One change at a time: a nanobody against a Por secretion system C-terminal sorting domain-containing protein

The target is the Por secretion system C-terminal sorting domain-containing protein from Epilithonimonas hungarica, and the binder is a nanobody. Everything that follows, the structures as well as the verdicts on binding, was computed from models of the two chains together, and none of it was measured.

Target sequence: MGIVALMNIKNSIKVYPNPVSAGNQYTVNITWDGPALNQIYNLQVYNGNGGYVFGYQPTNGINYTTFSLQNQLPGIFIVNFTLNTGQVISKNILKW

Starting nanobody, numbered straight along the chain rather than by an antibody scheme: QVQLQESGGGLVQAGGSLRLSCAASGNISSSYILGWYRQAPGKEREFVAGIYGGGTDYADSVKGRFTISRDNAKNTVYLQMNSLKPEDTAVYYCAAHRLYSFTSYWGQGTQVTVSS

Here is the predicted structure of the unmutated complex.
């Protein structure tokens, strides 16, 4: 998949709220629409030390997931999206 | 690289006020998300207050008593702490987070002690 197509997929993936805070019990929402729909094989979340936090493998037609960072230390987390092509796109989250 | 230096900690009686400062070396542009955290003995570090381009956030335990602010000309972040309680006793840390580079910078901390 070319660079423009990957950019379009990445831009259609939304991670919110960012920063995530106690006001929503540290709940992270991830949505993917348009170019990203049915393109994501899985996603995996890691903390700043490389520790695994959460994983999700979408089924066709599903375009969102949610999870809590309440039991994690404050800091920056990475979400790795593995596409059906095997390519990886990343998004970062700040937990207060 | 960014280095952060906290100041303004000390001993204060309950009900009192303190103002913490965090001076940054290097330019902390608007792309940095800036925050104050605290850690009491035997407890995990917890979020206190944060400031970013989209606004401010506060821990519930400090809302209405603490105010975070930023002076871009002085490259400095402040925490105004009013109506202090013994439960506010902790080492306070300043942090600067740059999401796009997966990078966080931390100060060495300043002790705040609130006596009853």
């Amino acid at each position: 998949m070319g660079i423009v197509a990957l950019m379009n997929i990445k831009n259609s993936i939304k991670v919110y709220p960012n920063p995530v805070s106690a006001g929503n019990q540290y709940t992270v929402n991830i949505t993917w629409d348009g170019p990203a729909l049915n393109q994501i094989y899985n996603l995996q979340v890691y903390n700043g030390n490389g520790g695994y936090v959460f994983g999700y493998q979408p089924t066709n037609g599903i375009n969102y997931t949610t999870f809590s960072l309440q039991n994690q230390l404050p800091g920056i987390f990475i979400v790795n999206f593995t596409l059906n092509t095997g390519q990886v796109i990343s998004k970062n989250i700040l937990k207060w | 690289q960014v280095q952060l230096q906290e100041s303004g900690g000390g001993l204060v009686q309950a009900g009192g006020s303190l103002r913490l400062s965090c001076a940054a070396s290097g330019n902390i542009s608007s792309s940095y998300i800036l925050g104050w955290y605290r850690q009491a003995p035997g407890k995990e570090r917890e979020f206190v207050a944060g400031i970013y381009g989209g606004g401010t956030d506060y821990a519930d335990s400090v809302k209405g008593r603490f105010t975070i602010s930023r002076d871009n000309a002085k490259n400095t972040v402040y925490l105004q702490m009013n109506s202090l309680k013994p439960e506010d006793t902790a080492v306070y840390y300043c942090a600067a987070h740059r999401l796009y580079s997966f990078t966080s910078y931390w100060g060495q901390g300043t002790q705040v002690t609130v006596s009853s």

The starting nanobody served as the first template, and the first mutation was H97T, in CDR3. In the template, His97 rested against Leu94 of the target, a residue in one of its strands. Threonine is smaller and has no ring. The design ranked lower than the template, so histidine stayed. The model gave no reliable placement for the variant, so there are no new contacts to read. The likely reason is size: threonine offers less surface to cover Leu94.

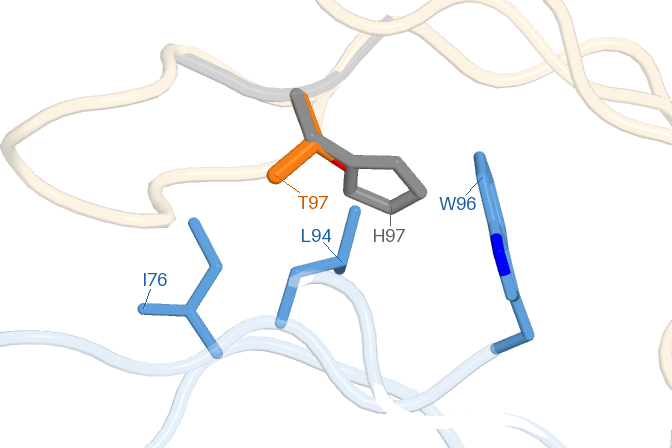
H97T laid onto the earlier design's pose, with the old side chain in gray, the new one in orange and the target's Ile76, Leu94 and Trp96 in blue. Each close-up shows one of several predicted models, with close polar atoms joined by dashes; the text follows the consensus of the predictions, so the two can differ.

The next mutation, L34V, was in CDR1. Leu34 of the binder sat at the margin of the interface, with only a faint contact to the target's Trp96. Valine is also greasy, just slightly smaller. Predicted binding was essentially unchanged, and the template was kept. Val34 made the same faint contact with Trp96. A small trim to a side chain that contributes so little would be expected to matter little.

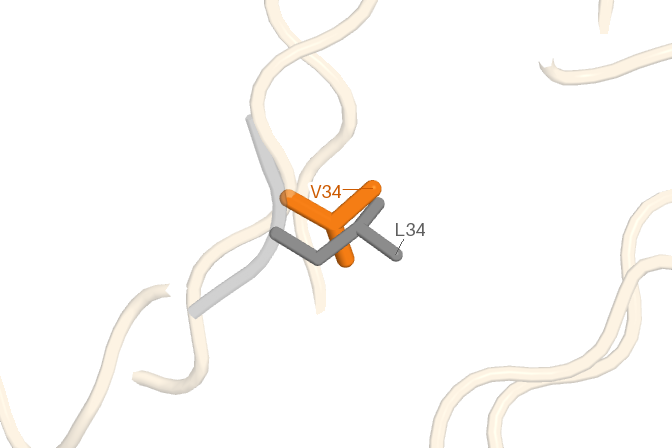
L34V, with no target residue close enough to be drawn.

F102K brought a much bigger change of character to CDR3. Phe102 lay across a broad patch of the target: Gly48, Ile76, Phe77, Ile78 and Asn92. Lysine swaps the aromatic ring for a long, flexible chain with a positive charge at its end. This design was predicted to bind more strongly than the template, and it became the new template. Lys102 touched fewer residues, keeping Ile76, Ile78 and Asn92 but losing Gly48 and Phe77, while Leu99 of the binder gained a contact with Asn92. One plausible reading is that lysine's chain can still cover the isoleucines while its charged end stays in water. It is a useful reminder that more contacts need not mean a better prediction.

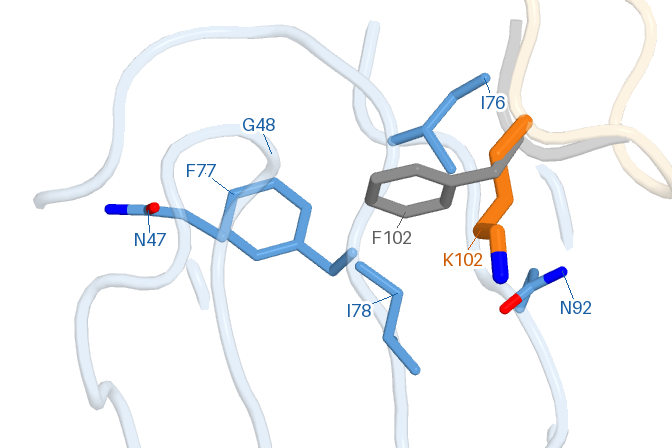
F102K, with the target's Asn47, Gly48, Ile76, Phe77, Ile78 and Asn92 drawn.

With Lys102 in place, the neighboring residue was changed by T103W. Thr103 only grazed Ile76 of the target, and tryptophan is the largest side chain available. The mutation was predicted to destabilize the complex, and the template did not change. Despite all its added surface, Trp103 did no more than graze Ile76 as well, and Lys102 lost its contact with the target's Asn92. The bulky ring may have disturbed its neighbor without earning anything for itself.

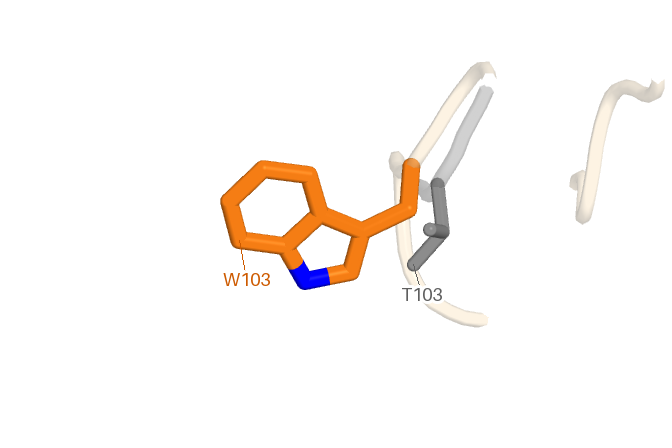
T103W, with no target residue close enough to be drawn.

Farther along CDR3, S104F replaced a small polar residue with a large aromatic one. Ser104 had just a marginal contact with Ile76 of the target. Predicted binding was far weaker, and the template stood. No trustworthy arrangement of the variant emerged, so its contacts can't be described. Phenylalanine is much larger than serine, and crowding is a reasonable suspicion.

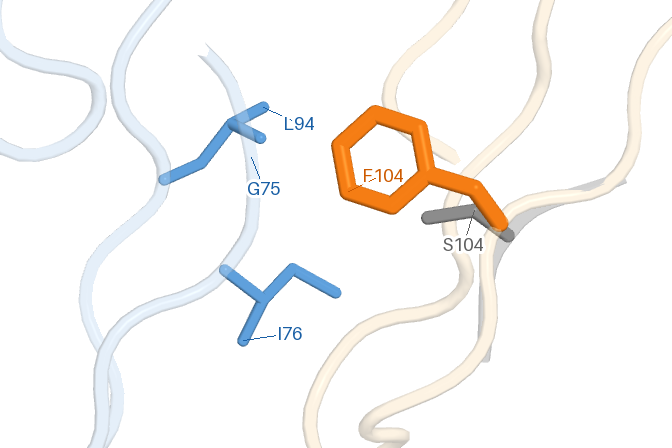
S104F laid onto the earlier design's pose, with the target's Gly75, Ile76 and Leu94 drawn.

Y52F moved the work to CDR2. Tyr52 packed against Pro19 and Trp96 of the target, and phenylalanine keeps its aromatic ring while removing only the hydroxyl group. The design ranked far lower than the template, which was retained. The model offered no dependable pose for Phe52. Since the hydroxyl is the whole difference, some polar character at this position seems to matter, although the template showed no hydrogen bond from Tyr52 that would explain how.

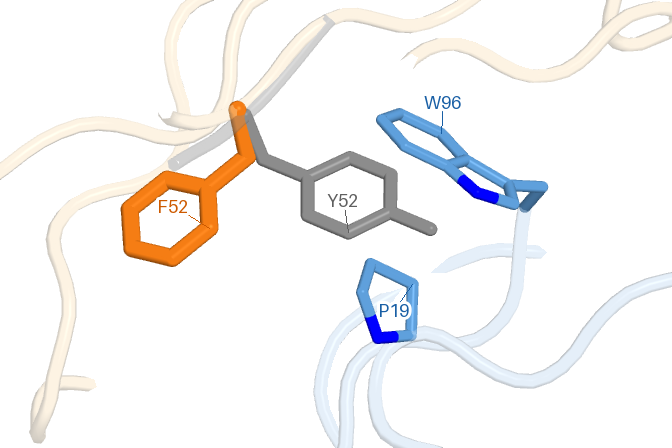
Y52F laid onto the earlier design's pose, with the target's Pro19 and Trp96 drawn.

S104K returned to the serine that lightly touched Ile76, this time bringing in a long, charged side chain instead of an aromatic one. Predicted binding again fell a long way, and the template remained as it was. Once more the variant could not be placed with confidence. Phenylalanine and lysine differ in charge and polarity but are both much larger than serine, so the pair points to limited room here.

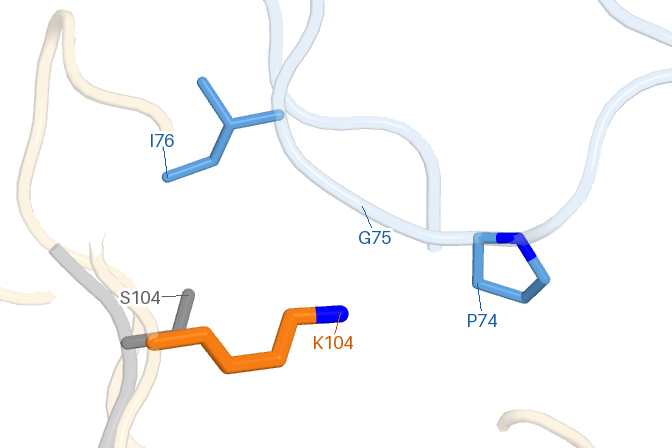
S104K laid onto the earlier design's pose, with the target's Pro74, Gly75 and Ile76 drawn.

L99S tested the middle of CDR3. Leu99 was buried among the target's strand residues Ile76, Asn92, Ile93 and Leu94, and its backbone formed a hydrogen bond with Asn92. Serine is smaller and polar. The mutation was predicted to destabilize the complex severely, so leucine was kept. No firm pose was found for Ser99. The inference is simple: a short polar side chain is a poor replacement for a greasy one surrounded by isoleucines and a leucine.

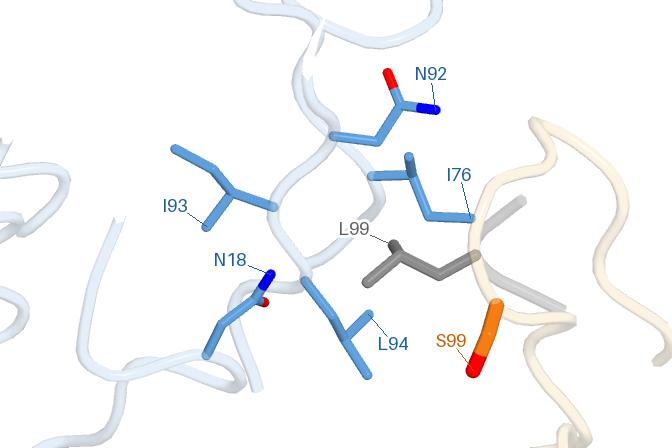
L99S laid onto the earlier design's pose, with the target's Asn18, Ile76, Asn92, Ile93 and Leu94 drawn.

D57N was a subtle mutation in CDR2. Asp57 both hydrogen-bonded to the target's Trp96 and packed against it. Asparagine has nearly the same size and shape but carries no negative charge. The design nevertheless ranked far lower, and the template kept its aspartate. The variant's contacts could not be read with any confidence. With size almost constant, the missing charge is the likeliest cause.

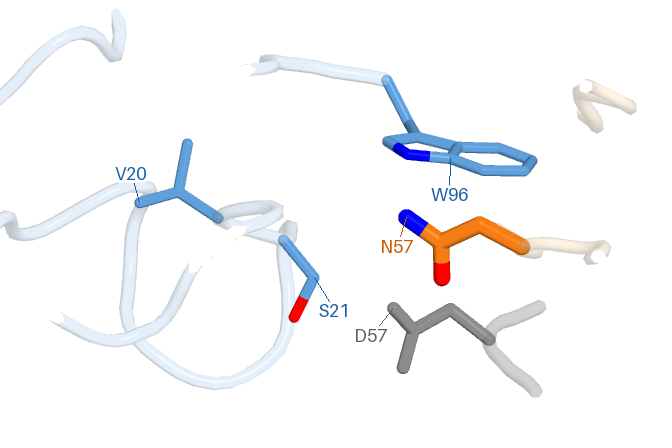
D57N, with the target's Val20, Ser21 and Trp96 drawn.

K102Y put an aromatic ring back at position 102, where Lys102 was covering Ile76, Ile78 and Asn92 of the target. Tyrosine differs from the original phenylalanine by a hydroxyl group. Predicted binding was much weaker than with lysine, and the template was unchanged. Tyr102 had no reliable modeled position. Both aromatic residues tried here have now ranked below lysine, which suggests that a flexible, charged chain suits this spot better than a flat ring.

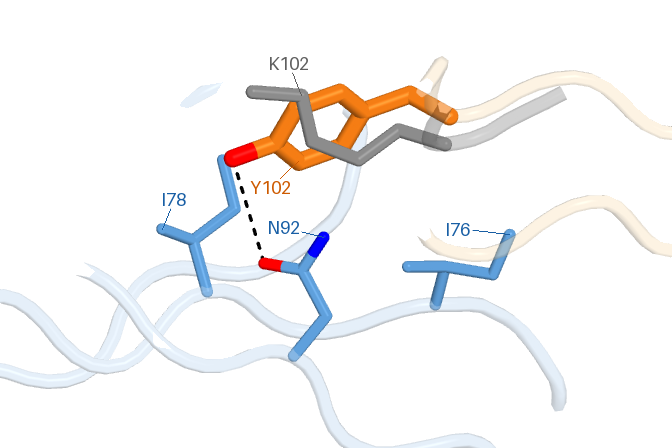
K102Y, with the target's Ile76, Ile78 and Asn92 drawn.

Y52I went back to the tyrosine resting on Pro19 and Trp96 of the target and removed the aromatic ring altogether, leaving a branched, greasy side chain. The complex was predicted to be far less stable, and Tyr52 stayed. As with phenylalanine, no settled pose came out of the model. Isoleucine lacks both the ring and any polar group, and either loss could be to blame.

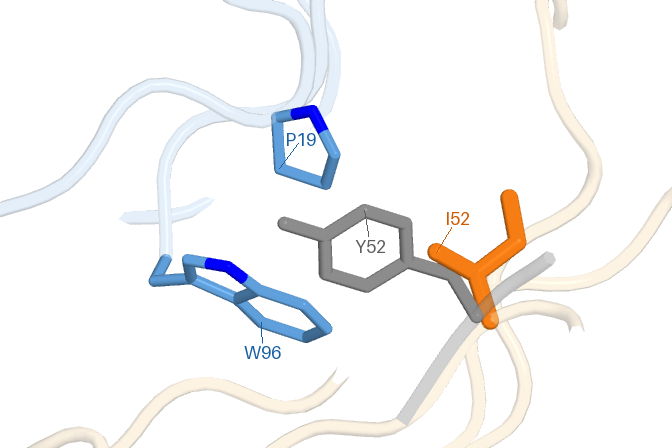
Y52I laid onto the earlier design's pose, with the target's Pro19 and Trp96 drawn.

Y52W exchanged the same Tyr52, with its contacts to Pro19 and Trp96, for a larger aromatic residue that also carries a polar ring nitrogen. This design ranked higher than the template and took its place. Trp52 packed against the same two target residues, and Asp57 of the binder gained a hydrogen bond with the target's Ser21. Tryptophan's larger surface probably helps against a proline and another tryptophan. Across the position, the two residues that ranked best were both aromatic with a polar group.

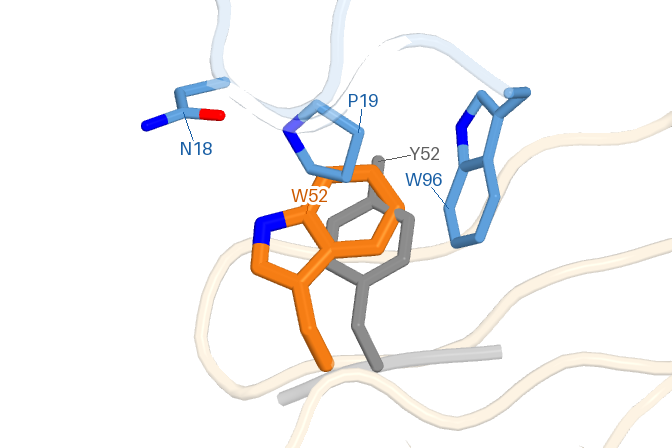
Y52W, with the target's Asn18, Pro19 and Trp96 drawn.

L99V asked how exact the fit at position 99 had to be. Leu99 still touched Ile76, Asn92, Ile93 and Leu94 and held its backbone hydrogen bond to Asn92. Valine is greasy too, but shorter. The design ranked far below the template, and leucine was retained. Val99 kept the backbone hydrogen bond and its contacts with Asn92, Ile93 and Leu94, but lost Ile76. The binder also shifted on the target, and Asp57 no longer packed against Trp96. Greasiness alone was apparently not enough, and leucine's extra length seems to be needed to reach Ile76.

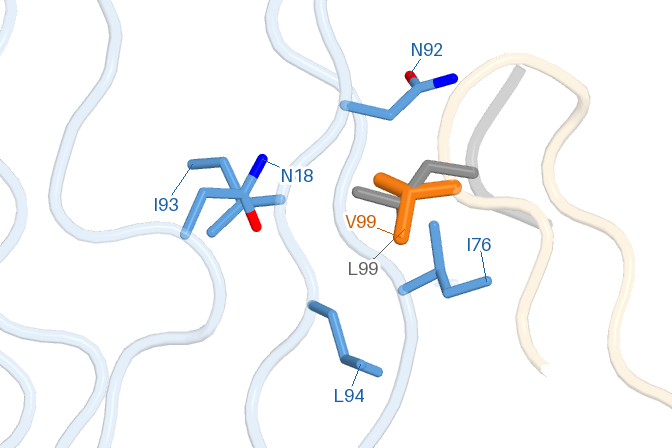
L99V, with the target's Asn18, Ile76, Asn92, Ile93 and Leu94 drawn.

Y100R changed the next residue in CDR3. Tyr100 made only a slight contact with the target's Asn92, and arginine replaced its ring with a long, positively charged chain. Predicted binding was stronger, and this design became the template. The contacts do not explain why: Arg100 touched Asn92 just as slightly, and Leu99 even lost its contact with Ile93. The gain is best treated as a prediction without a visible cause.

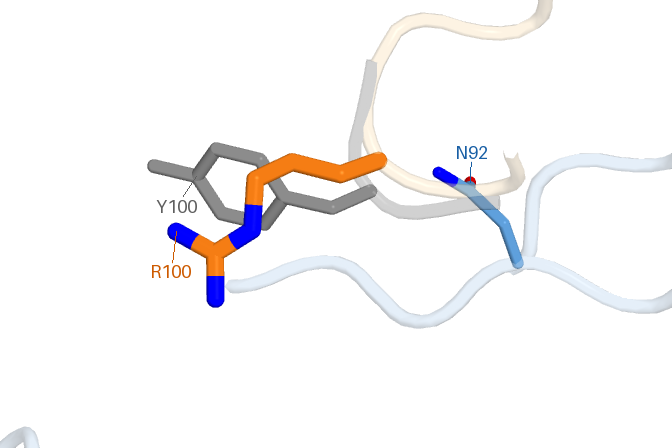
Y100R, with the target's Asn92 drawn.

I33L revisited CDR1. Ile33 packed against Pro19, Leu94 and Trp96 of the target, and leucine has the same size and greasiness with its branch in a different place. The two designs were predicted to bind about equally well, so the template kept isoleucine. Leu33 touched the same three residues. Elsewhere, Leu99 regained Ile93 while Asp57 lost its hydrogen bond to Trp96. With such similar side chains, little difference would be expected.

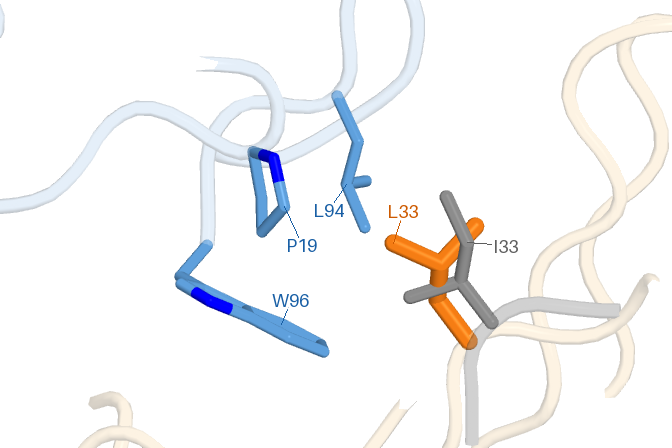
I33L, with the target's Pro19, Leu94 and Trp96 drawn.

L99D placed a negative charge where Leu99 packed against Ile76, Asn92 and Leu94 and made its backbone hydrogen bond to Asn92. The mutation was predicted to destabilize the complex strongly, and the template held. Asp99 did hydrogen-bond to Asn92 and pack against it, but it lost Ile76 and Leu94. Other parts of the binder picked up contacts: Tyr37 and Trp106 with Pro74, and His97 with Ile76. Ile33, however, lost Pro19, and Asp57 lost Ser21. A charged side chain is a poor match for greasy neighbors, and the new contacts evidently did not make up for it.

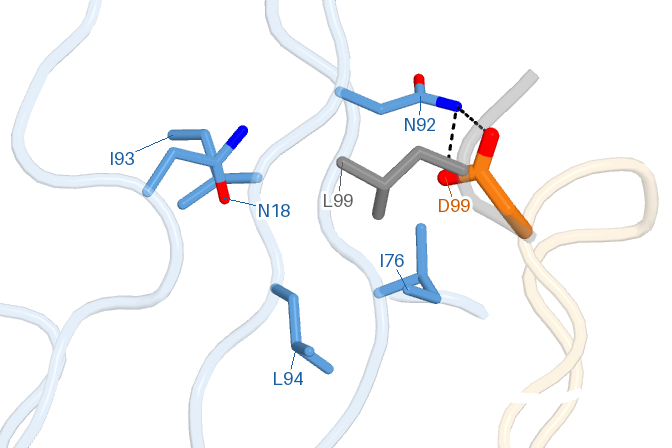
L99D, with the target's Asn18, Ile76, Asn92, Ile93 and Leu94 drawn.

G53L added a greasy side chain to CDR2 at a glycine that had no lasting contact with the target. Predicted binding stayed level, and the template was left alone. Leu53 found no lasting contact either, which fits the flat result: extra surface that doesn't meet the target has little to offer.

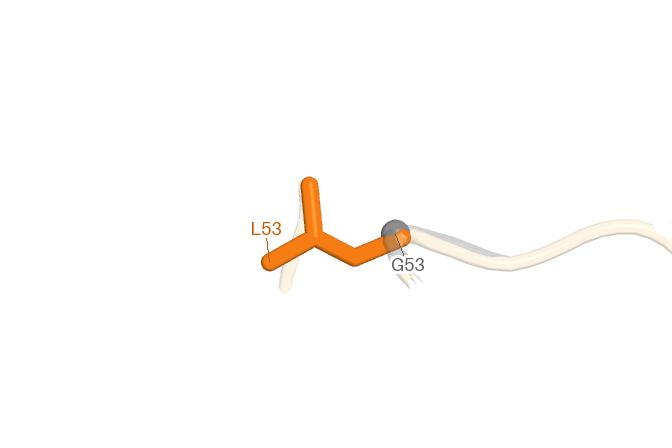
G53L, with no target residue close enough to be drawn.

The best design overall was therefore the template carrying F102K, Y52W and Y100R, and it was predicted to bind far more strongly than the starting nanobody. Confidence in its modeled interface is only moderate.

Final nanobody: QVQLQESGGGLVQAGGSLRLSCAASGNISSSYILGWYRQAPGKEREFVAGIWGGGTDYADSVKGRFTISRDNAKNTVYLQMNSLKPEDTAVYYCAAHRLRSKTSYWGQGTQVTVSS

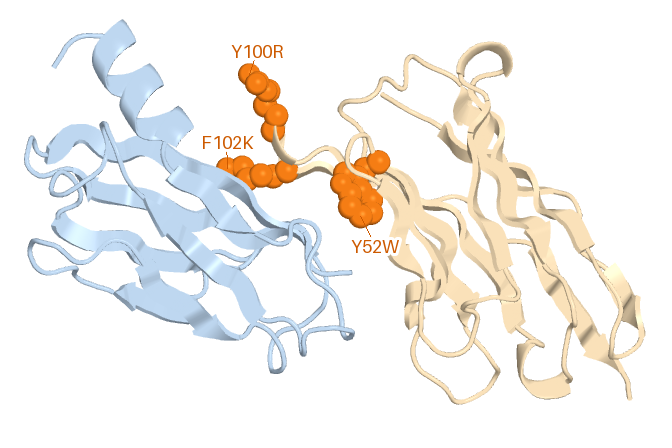
The whole final complex, with the target in pale blue, the binder in pale orange and the side chains that differ from the start shown as orange spheres.

What does this target want from a binder? The modeled site combines a greasy strand surface, formed by Ile76, Ile78 and Leu94 with Asn92 among them, and an edge made by Pro19, Ser21 and Trp96. At the strands, the predictions favor leucine at binder position 99. Serine, valine and aspartate all ranked far lower, so both greasiness and length appear to count. Position 102 favors lysine over phenylalanine or tyrosine, and position 97 favors histidine over threonine, the only alternative tried.

Around Trp96, position 52 favors a large aromatic side chain with some polar character: tryptophan first, then tyrosine, with phenylalanine and isoleucine far behind. Position 57 favors aspartate, whose charge seems to matter. Position 33 accepts isoleucine or leucine. Tyr37 and Phe47, in the framework, also pack against Trp96, but they were never varied, so their importance remains open.

The predictions advise against bulk at position 104 and against tryptophan at 103. Positions 34 and 53 tolerated their single substitutions and offered no gain. Arginine at position 100 is favored over tyrosine, but without a clear reason it is a weaker guide to other designs than the lessons from positions 99 and 52.